Q: The target is a bacterial polymerase nucleotidyl transferase domain-containing protein: MKQASSLGKSRPKVSVLDFTFDEIREFLAAGLKNRNVEKAYIAGSVASGGAGAWSDIDLVVIKKTATPFPERPFEFVGLFDLGVPLDILVYTPEEIARMDANPTAFWRDVQKKWVRIV

The starting nanobody, numbered sequentially like the target, is: QVQLVESGGGLVQAGGSLRLSCAASGSSVSINIMGWYRQAPGKERELVAAISSSGRTEYADSVKGRFTISRDNAKNTVYLQMNSLKPEDTAVYYCNFLEFRPSGPGGSFKSYWGKGTPVTVSS

Predicted complex (target, then binder):
């Protein structure tokens, strides 16, 4: 089995392409277990099937929390065990309701092909 | 482009201590999370410890009471003090940097990884 070589840093050592969607889903769902997560979704190119070697996993988490927005992903740092780039957005149910009522282009786009995992 | 440089690994006898350092360069973002993950041969990578730019810390159960994570925000440098080392702590230790990025109505964290620094604990 011959490992393909490419110029310089053409792909990361660990990539979304090294995993099936089900492997990613199961890993993320397991890491969200017992953390009072109401809902969670995989979004972006991994969910839509357009992921390339450098793509991030986009994870949207919905839970009640008093934690300020920039600090919310901290409790989920264990998810980075997978070694793939991961973007975690944590919203409260109230924030989701407001975004649903007045969706930005960002929010409409995120929801187009997202896949519920919790 | 963020670059991470780990140092401080090596060979140590059980019961000994090591101090790992990791300096992040190429980011001016003040909101970030830095951490240490490890991977032993034949095992999955696991979180060891993490620290936010506000000083909040988390530890794996297996290292609580023995390892201490700390950081110098001015240098974007994270440290891992590893005391009472055991053969089970043998692994490659990877530095991780989570850079806050504005995204949509809030933001997210973009992850970066170091090359790793090997730690071997002999019995």
């Amino acid at each position: 089995m011959k490992q393909a070589s490419s110029l310089g840093k053409s792909r990361p050592k660990v990539s979304v392409l090294d995993f099936t969607f089900d492997e990613i889903r199961e890993f993320l769902a397991a890491g969200l277990k017992n953390r009072n997560v109401e809902k969670a979704y995989i979004a972006g190119s991994v969910a839509s099937g357009g992921a390339g070697a450098w793509s991030d996993i986009d994870l949207v988490v919905i839970k009640k929390t008093a934690t300020p927005f920039p600090e919310r992903p901290f409790e989920f740092v264990g998810l980075f065990d997978l070694g793939v780039p991961l973007d975690i957005l944590v919203y409260t149910p109230e924030e989701i309701a407001r975004m649903d009522a007045n969706p930005t282009a960002f929010w409409r786009d995120v929801q187009k092909k997202w896949v519920r995992i919790v | 482009q963020v670059q991470l440089v780990e140092s401080g690994g090596g060979l140590v006898q059980a019961g000994g201590s090591l101090r790992l350092s990791c300096a992040a360069s190429g980011s001016s973002v003040s909101i970030n999370i830095m951490g240490w993950y490890r991977q032993a041969p034949g095992k999955e990578r696991e979180l060891v410890a993490a620290i936010s730019s506000s000083g909040r810390t988390e530890y794996a159960d297996s290292v609580k009471g023995r390892f201490t994570i700390s950081r110098d925000n001015a240098k974007n440098t994270v440290y891992l003090q590893m005391n009472s080392l055991k053969p089970e702590d043998t692994a490659v230790y990877y530095c991780n940097f989570l850079e806050f990025r504005p995204s949509g109505p809030g933001g997210s964290f973009k992850s970066y990884w170091g090359k790793g620094t090997p730690v071997t604990v002999s019995s």

A: All structures and binding effects here, however plausible, are computed predictions rather than measurements.

Q: What does Ala50Trp/Glu58Leu do in the nanobody's CDR2?

A: It is predicted to be harmful. Both original residues rest against target Phe74, and the mutant has no reliable pose. Tryptophan may crowd that spot, but the two mutations are not tested separately.

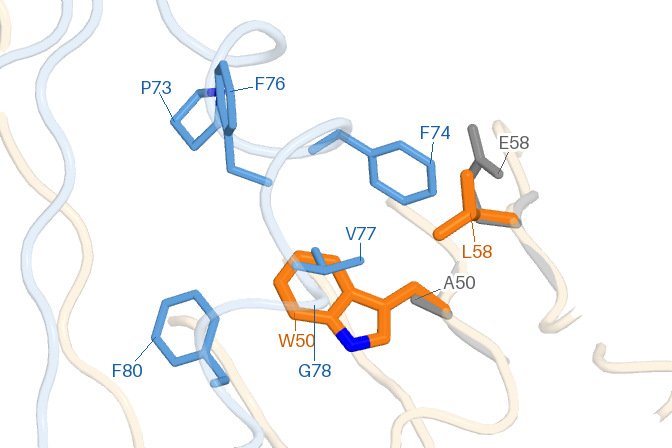
Ala50Trp/Glu58Leu is overlaid on the earlier pose near target Phe74 and Val77, with old side chains gray, new ones orange and target residues blue. Throughout, dashed lines are the polar contacts of just the one model drawn; the text counts only contacts that most of the models share.

Q: What about Ser54Asn/Pro105Tyr, in CDR2 and CDR3?

A: This design performs about the same in silico, so the baseline stays. Asn54 preserves serine's hydrogen bond to target Glu71. Tyr105 keeps proline's contact with target Met99, but trades target Tyr91 and Phe106 for Thr104 and hydrogen bonds to Asn102.

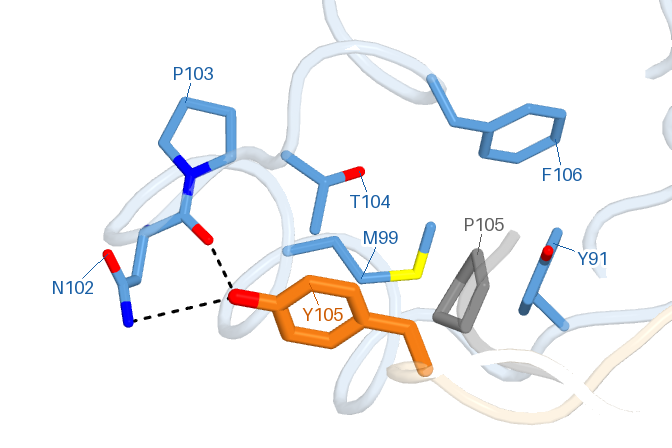
Pro105Tyr is shown with target Tyr91, Met99, Asn102, Thr104 and Phe106.

Q: And Phe109Tyr in CDR3?

A: It is predicted to be harmless, but is not kept. The ring still lies against target Pro70 and Pro73, and an added hydrogen bond to the Pro70 backbone brings no evident benefit.

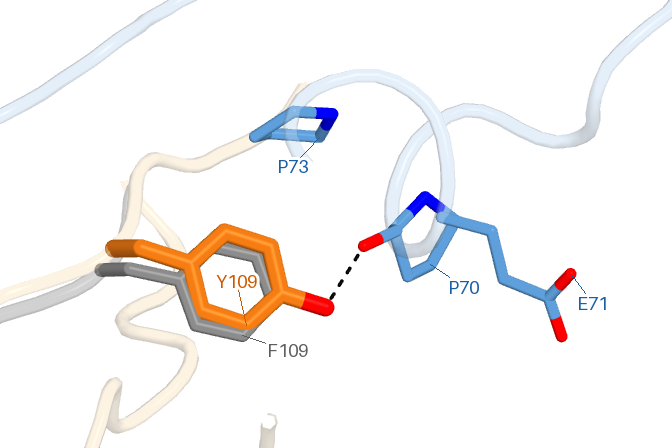
Phe109Tyr appears beside target Pro70 and Pro73.

Q: How does Ser52Asp in CDR2 fare?

A: It gives a poorer predicted binder. Serine touches target Phe74, whereas the aspartate design cannot be placed with confidence. Repulsion from nearby target Glu71 is a possible cause.

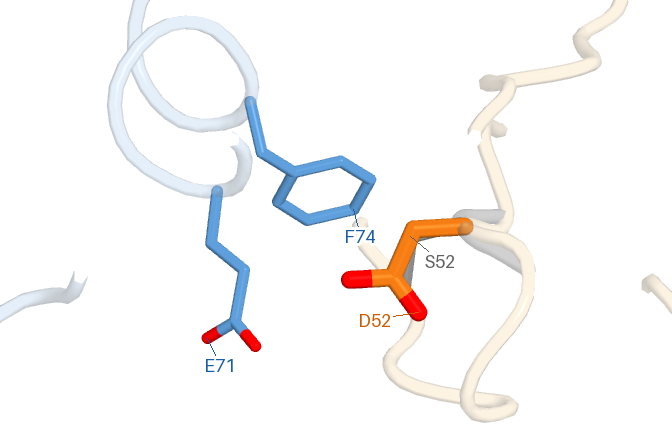
Ser52Asp is shown with target Glu71 and Phe74.

Q: What comes of Thr57Gln/Pro105Ser, in CDR2 and CDR3?

A: The design is roughly level by the score and is set aside. Either residue at 57 only grazes target Phe74. Ser105 gives up most of proline's packing against target Tyr91, Met99 and Phe106, suggesting that this packing matters little.

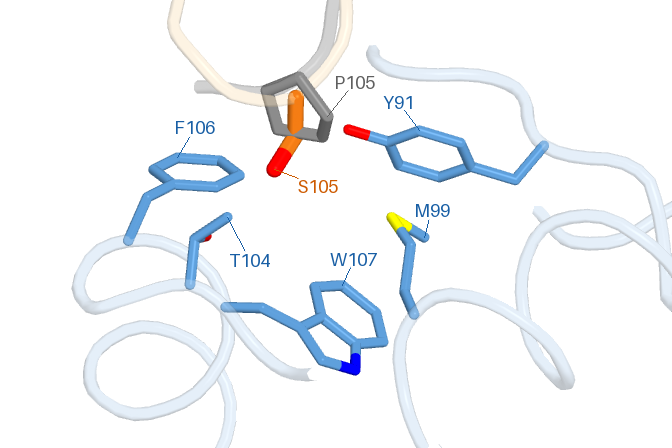
Pro105Ser appears near target Tyr91, Met99 and Phe106.

Q: What happens with Phe109His?

A: It outperforms the baseline in silico by a wide margin and replaces it. The smaller, polar ring keeps target Pro73 and shifts from Pro70 to Phe69. Binder Ile33 loses target Val77 but, along with binder Leu98, reaches Pro73, while framework Trp113 gains a hydrogen bond to the backbone of target Gly83. Histidine may let the surrounding surfaces settle closer together.

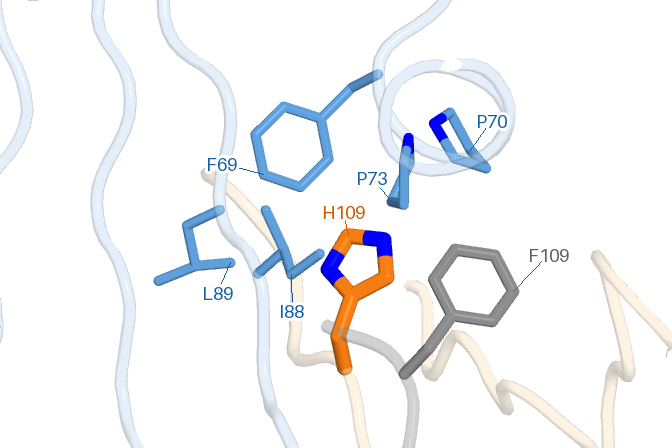
Phe109His is shown among target Phe69, Pro70 and Pro73.

Q: And His109Trp at the same position?

A: That is expected to be a much weaker binder. Tryptophan contacts target Pro70 and Pro73 and makes a backbone hydrogen bond with target Ile88. However, binder Leu98 loses Pro73, and binder Trp113 loses target Gly83, consistent with a bulky ring disturbing the wider fit.

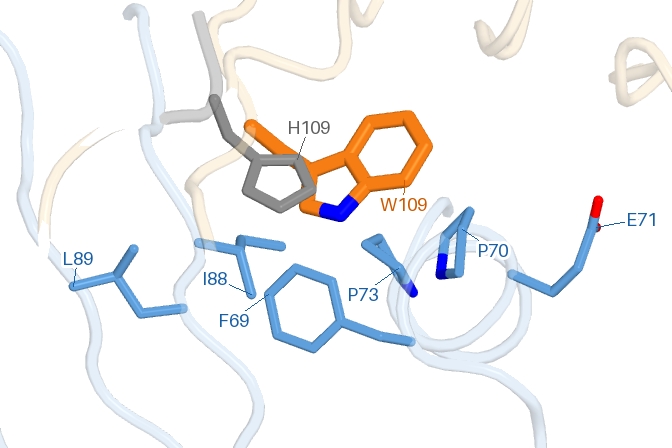
His109Trp appears with target Pro70, Pro73 and Ile88.

Q: What about Phe100Pro/His109Phe, both in CDR3?

A: The pair is far inferior by the score. In the baseline, these residues together cover target Phe69, Pro70 and Pro73; the mutant has no dependable pose. It undoes the favorable histidine, and proline may also distort the loop, though its share is unknown.

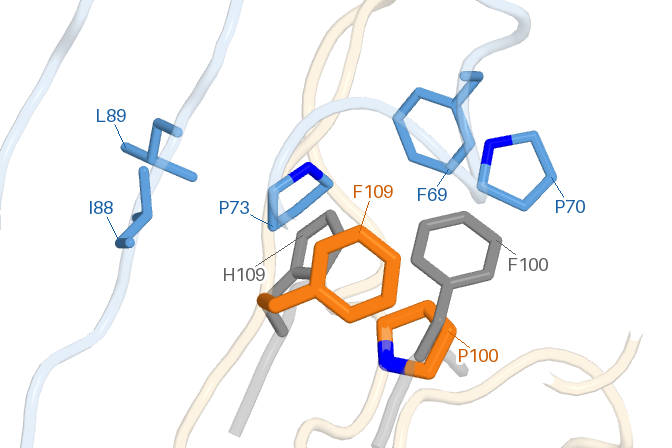
Phe100Pro/His109Phe is shown near target Phe69, Pro70 and Pro73.

Q: How does Ser54Ile/Ser108Tyr compare?

A: It is a better predicted binder and becomes the baseline. In CDR2, Ile54 leans on target Glu71, which serine hardly reaches. In CDR3, Ser108 has no consistent partner, while Tyr108 meets the hydrophobic target residues Leu89 and Phe106. Binder Gly107 and His109 also gain backbone hydrogen bonds to target Tyr91 and Ile88, respectively, although some packing elsewhere is lost. The larger side chains may anchor both loops, but neither mutation can be credited alone.

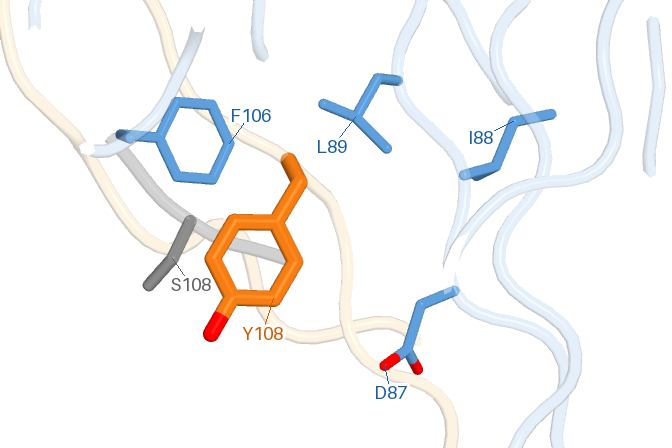
Ser108Tyr appears beside target Leu89 and Phe106.

Q: What does Gly106Ser do in CDR3?

A: It underperforms in silico. Serine presses against target Phe69 and Tyr91, which glycine only brushes, so the contacts do not explain the decline. The loop may need glycine's backbone freedom.

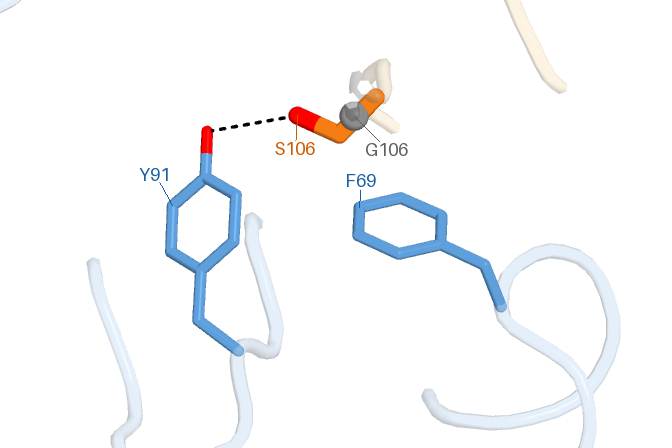
Gly106Ser is shown with target Phe69 and Tyr91.

Q: And Ser52Asp/Gly106Phe?

A: This combination is predicted to be harmful. The new phenylalanine reaches target Phe69, Tyr91, Glu95 and Met99, but binder Gly107 loses its hydrogen bond to Tyr91. Asp52 keeps target Phe74, while target Glu71 loses its hydrogen bonds to binder positions 52 and 53 and its contact with binder Ile54. That fits charge repulsion, though either mutation could contribute.

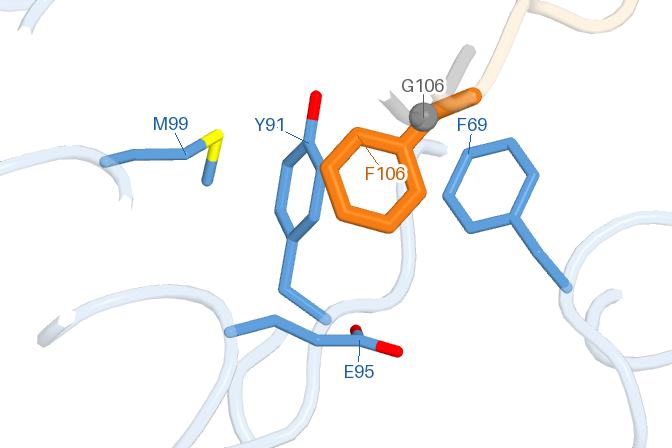
Gly106Phe appears among target Phe69, Tyr91, Glu95 and Met99.

Q: What about reversing a CDR2 charge with Glu58Lys?

A: Predicted binding is about unchanged, and the baseline stands. Lysine retains glutamate's contact with target Phe74, hydrogen-bonds to that residue's backbone and reaches target Val77. It also approaches the like charge of target Arg35.

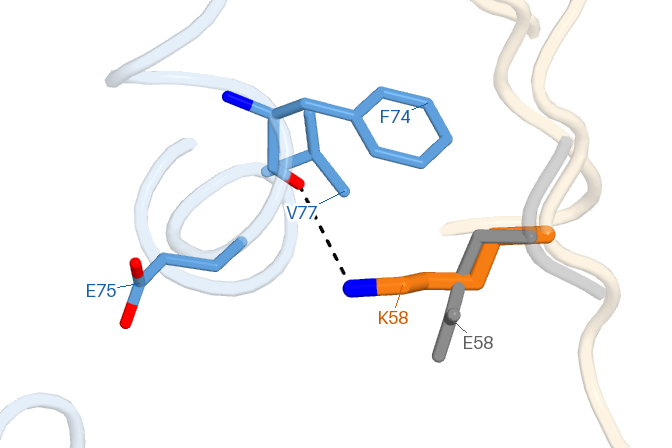
Glu58Lys is shown beside target Phe74 and Val77.

Q: How does Gly107Ala in CDR3 do?

A: It roughly ties by the score and is not adopted. Alanine exchanges glycine's backbone hydrogen bond to target Tyr91 for packing against target Phe69. Elsewhere, binder Leu98 gains contacts and binder Ser53 loses its bond to target Glu71, so the changes may cancel.

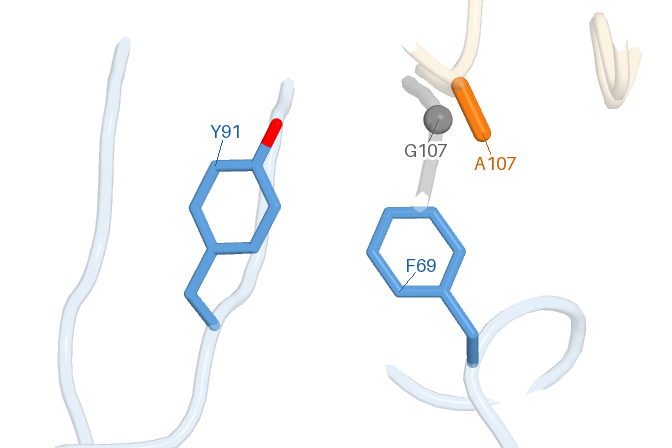
Gly107Ala appears with target Phe69 and Tyr91.

Q: What does Phe100Gln do?

A: It is predicted to be helpful, and this design becomes the baseline. Glutamine stays on target Phe69 but releases target Pro70, where binder Asn32 takes over from Ile31. Binder Leu98 regains target Pro73, and binder Tyr108 adds target Asp87, though binder His109 loses a hydrogen bond to the Pro70 backbone. A slimmer, flexible side chain may give its neighbors room to fit.

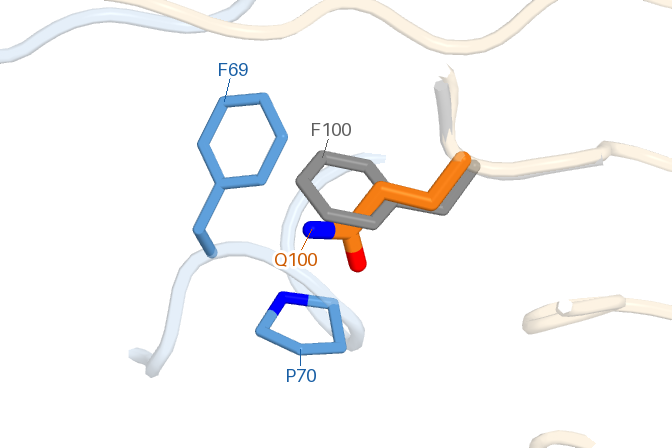
Phe100Gln is shown near target Phe69 and Pro70.

Q: And Glu58Lys on this baseline?

A: It is predicted to be harmless, with no clear gain, so glutamate stays. Lysine again adds a hydrogen bond to the target Phe74 backbone and contact with target Val77. No close approach to target Arg35 appears here, so repulsion alone is unlikely to explain the two neutral results.

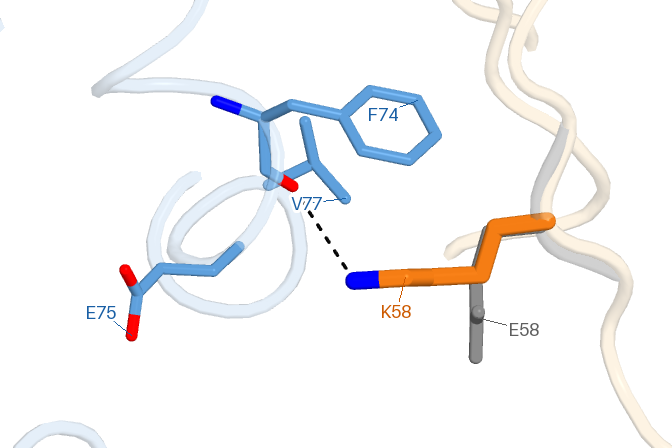
Glu58Lys appears with target Phe74, Glu75 and Val77.

Q: Which design is best overall?

A: Ser54Ile/Phe100Gln/Ser108Tyr/Phe109His is far superior to the start by the score, with a confidently modelled interface: QVQLVESGGGLVQAGGSLRLSCAASGSSVSINIMGWYRQAPGKERELVAAISSIGRTEYADSVKGRFTISRDNAKNTVYLQMNSLKPEDTAVYYCNFLEQRPSGPGGYHKSYWGKGTPVTVSS

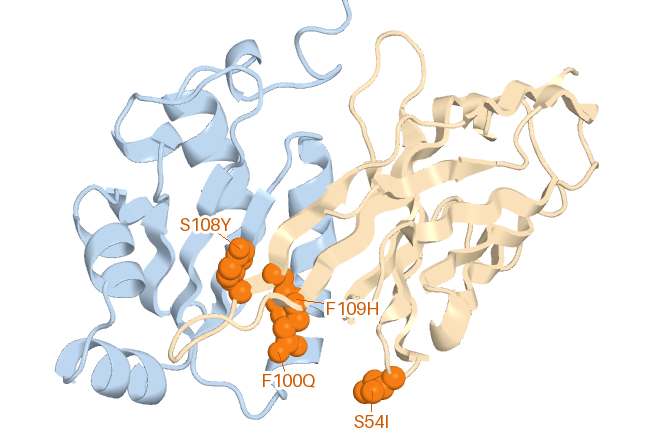
The whole complex shows the target in pale blue and the binder in pale orange, with side chains that differ from the start as orange spheres.

Q: What does this target want from a binder?

A: The predictions favor covering its hydrophobic helical surface, from Phe69 to Phe80, with binder Ile33, Leu98 and framework Tyr37, Leu47 and Trp113. Beside these, binder His109 and Ser111 hydrogen-bond along the target strand from Leu86 to Ile88, and binder Lys110 forms a salt bridge with target Asp56.

On the binder, the clearest preference is for compact histidine over larger rings at 109, followed by glutamine over phenylalanine at 100. Tyr108 and Ile54 are favored as a pair, and small, neutral hydrogen-bond donors at 52 and 53 suit target Glu71. Binder positions 57, 58, 105 and 107 tolerate the mutations tried.

The predictions disfavor aspartate at 52, replacing Gly106, and the Ala50Trp/Glu58Leu and Phe100Pro/His109Phe pairs. Extra contacts at a mutated residue often bring no predicted gain, so each mutation is best judged by how the whole interface responds.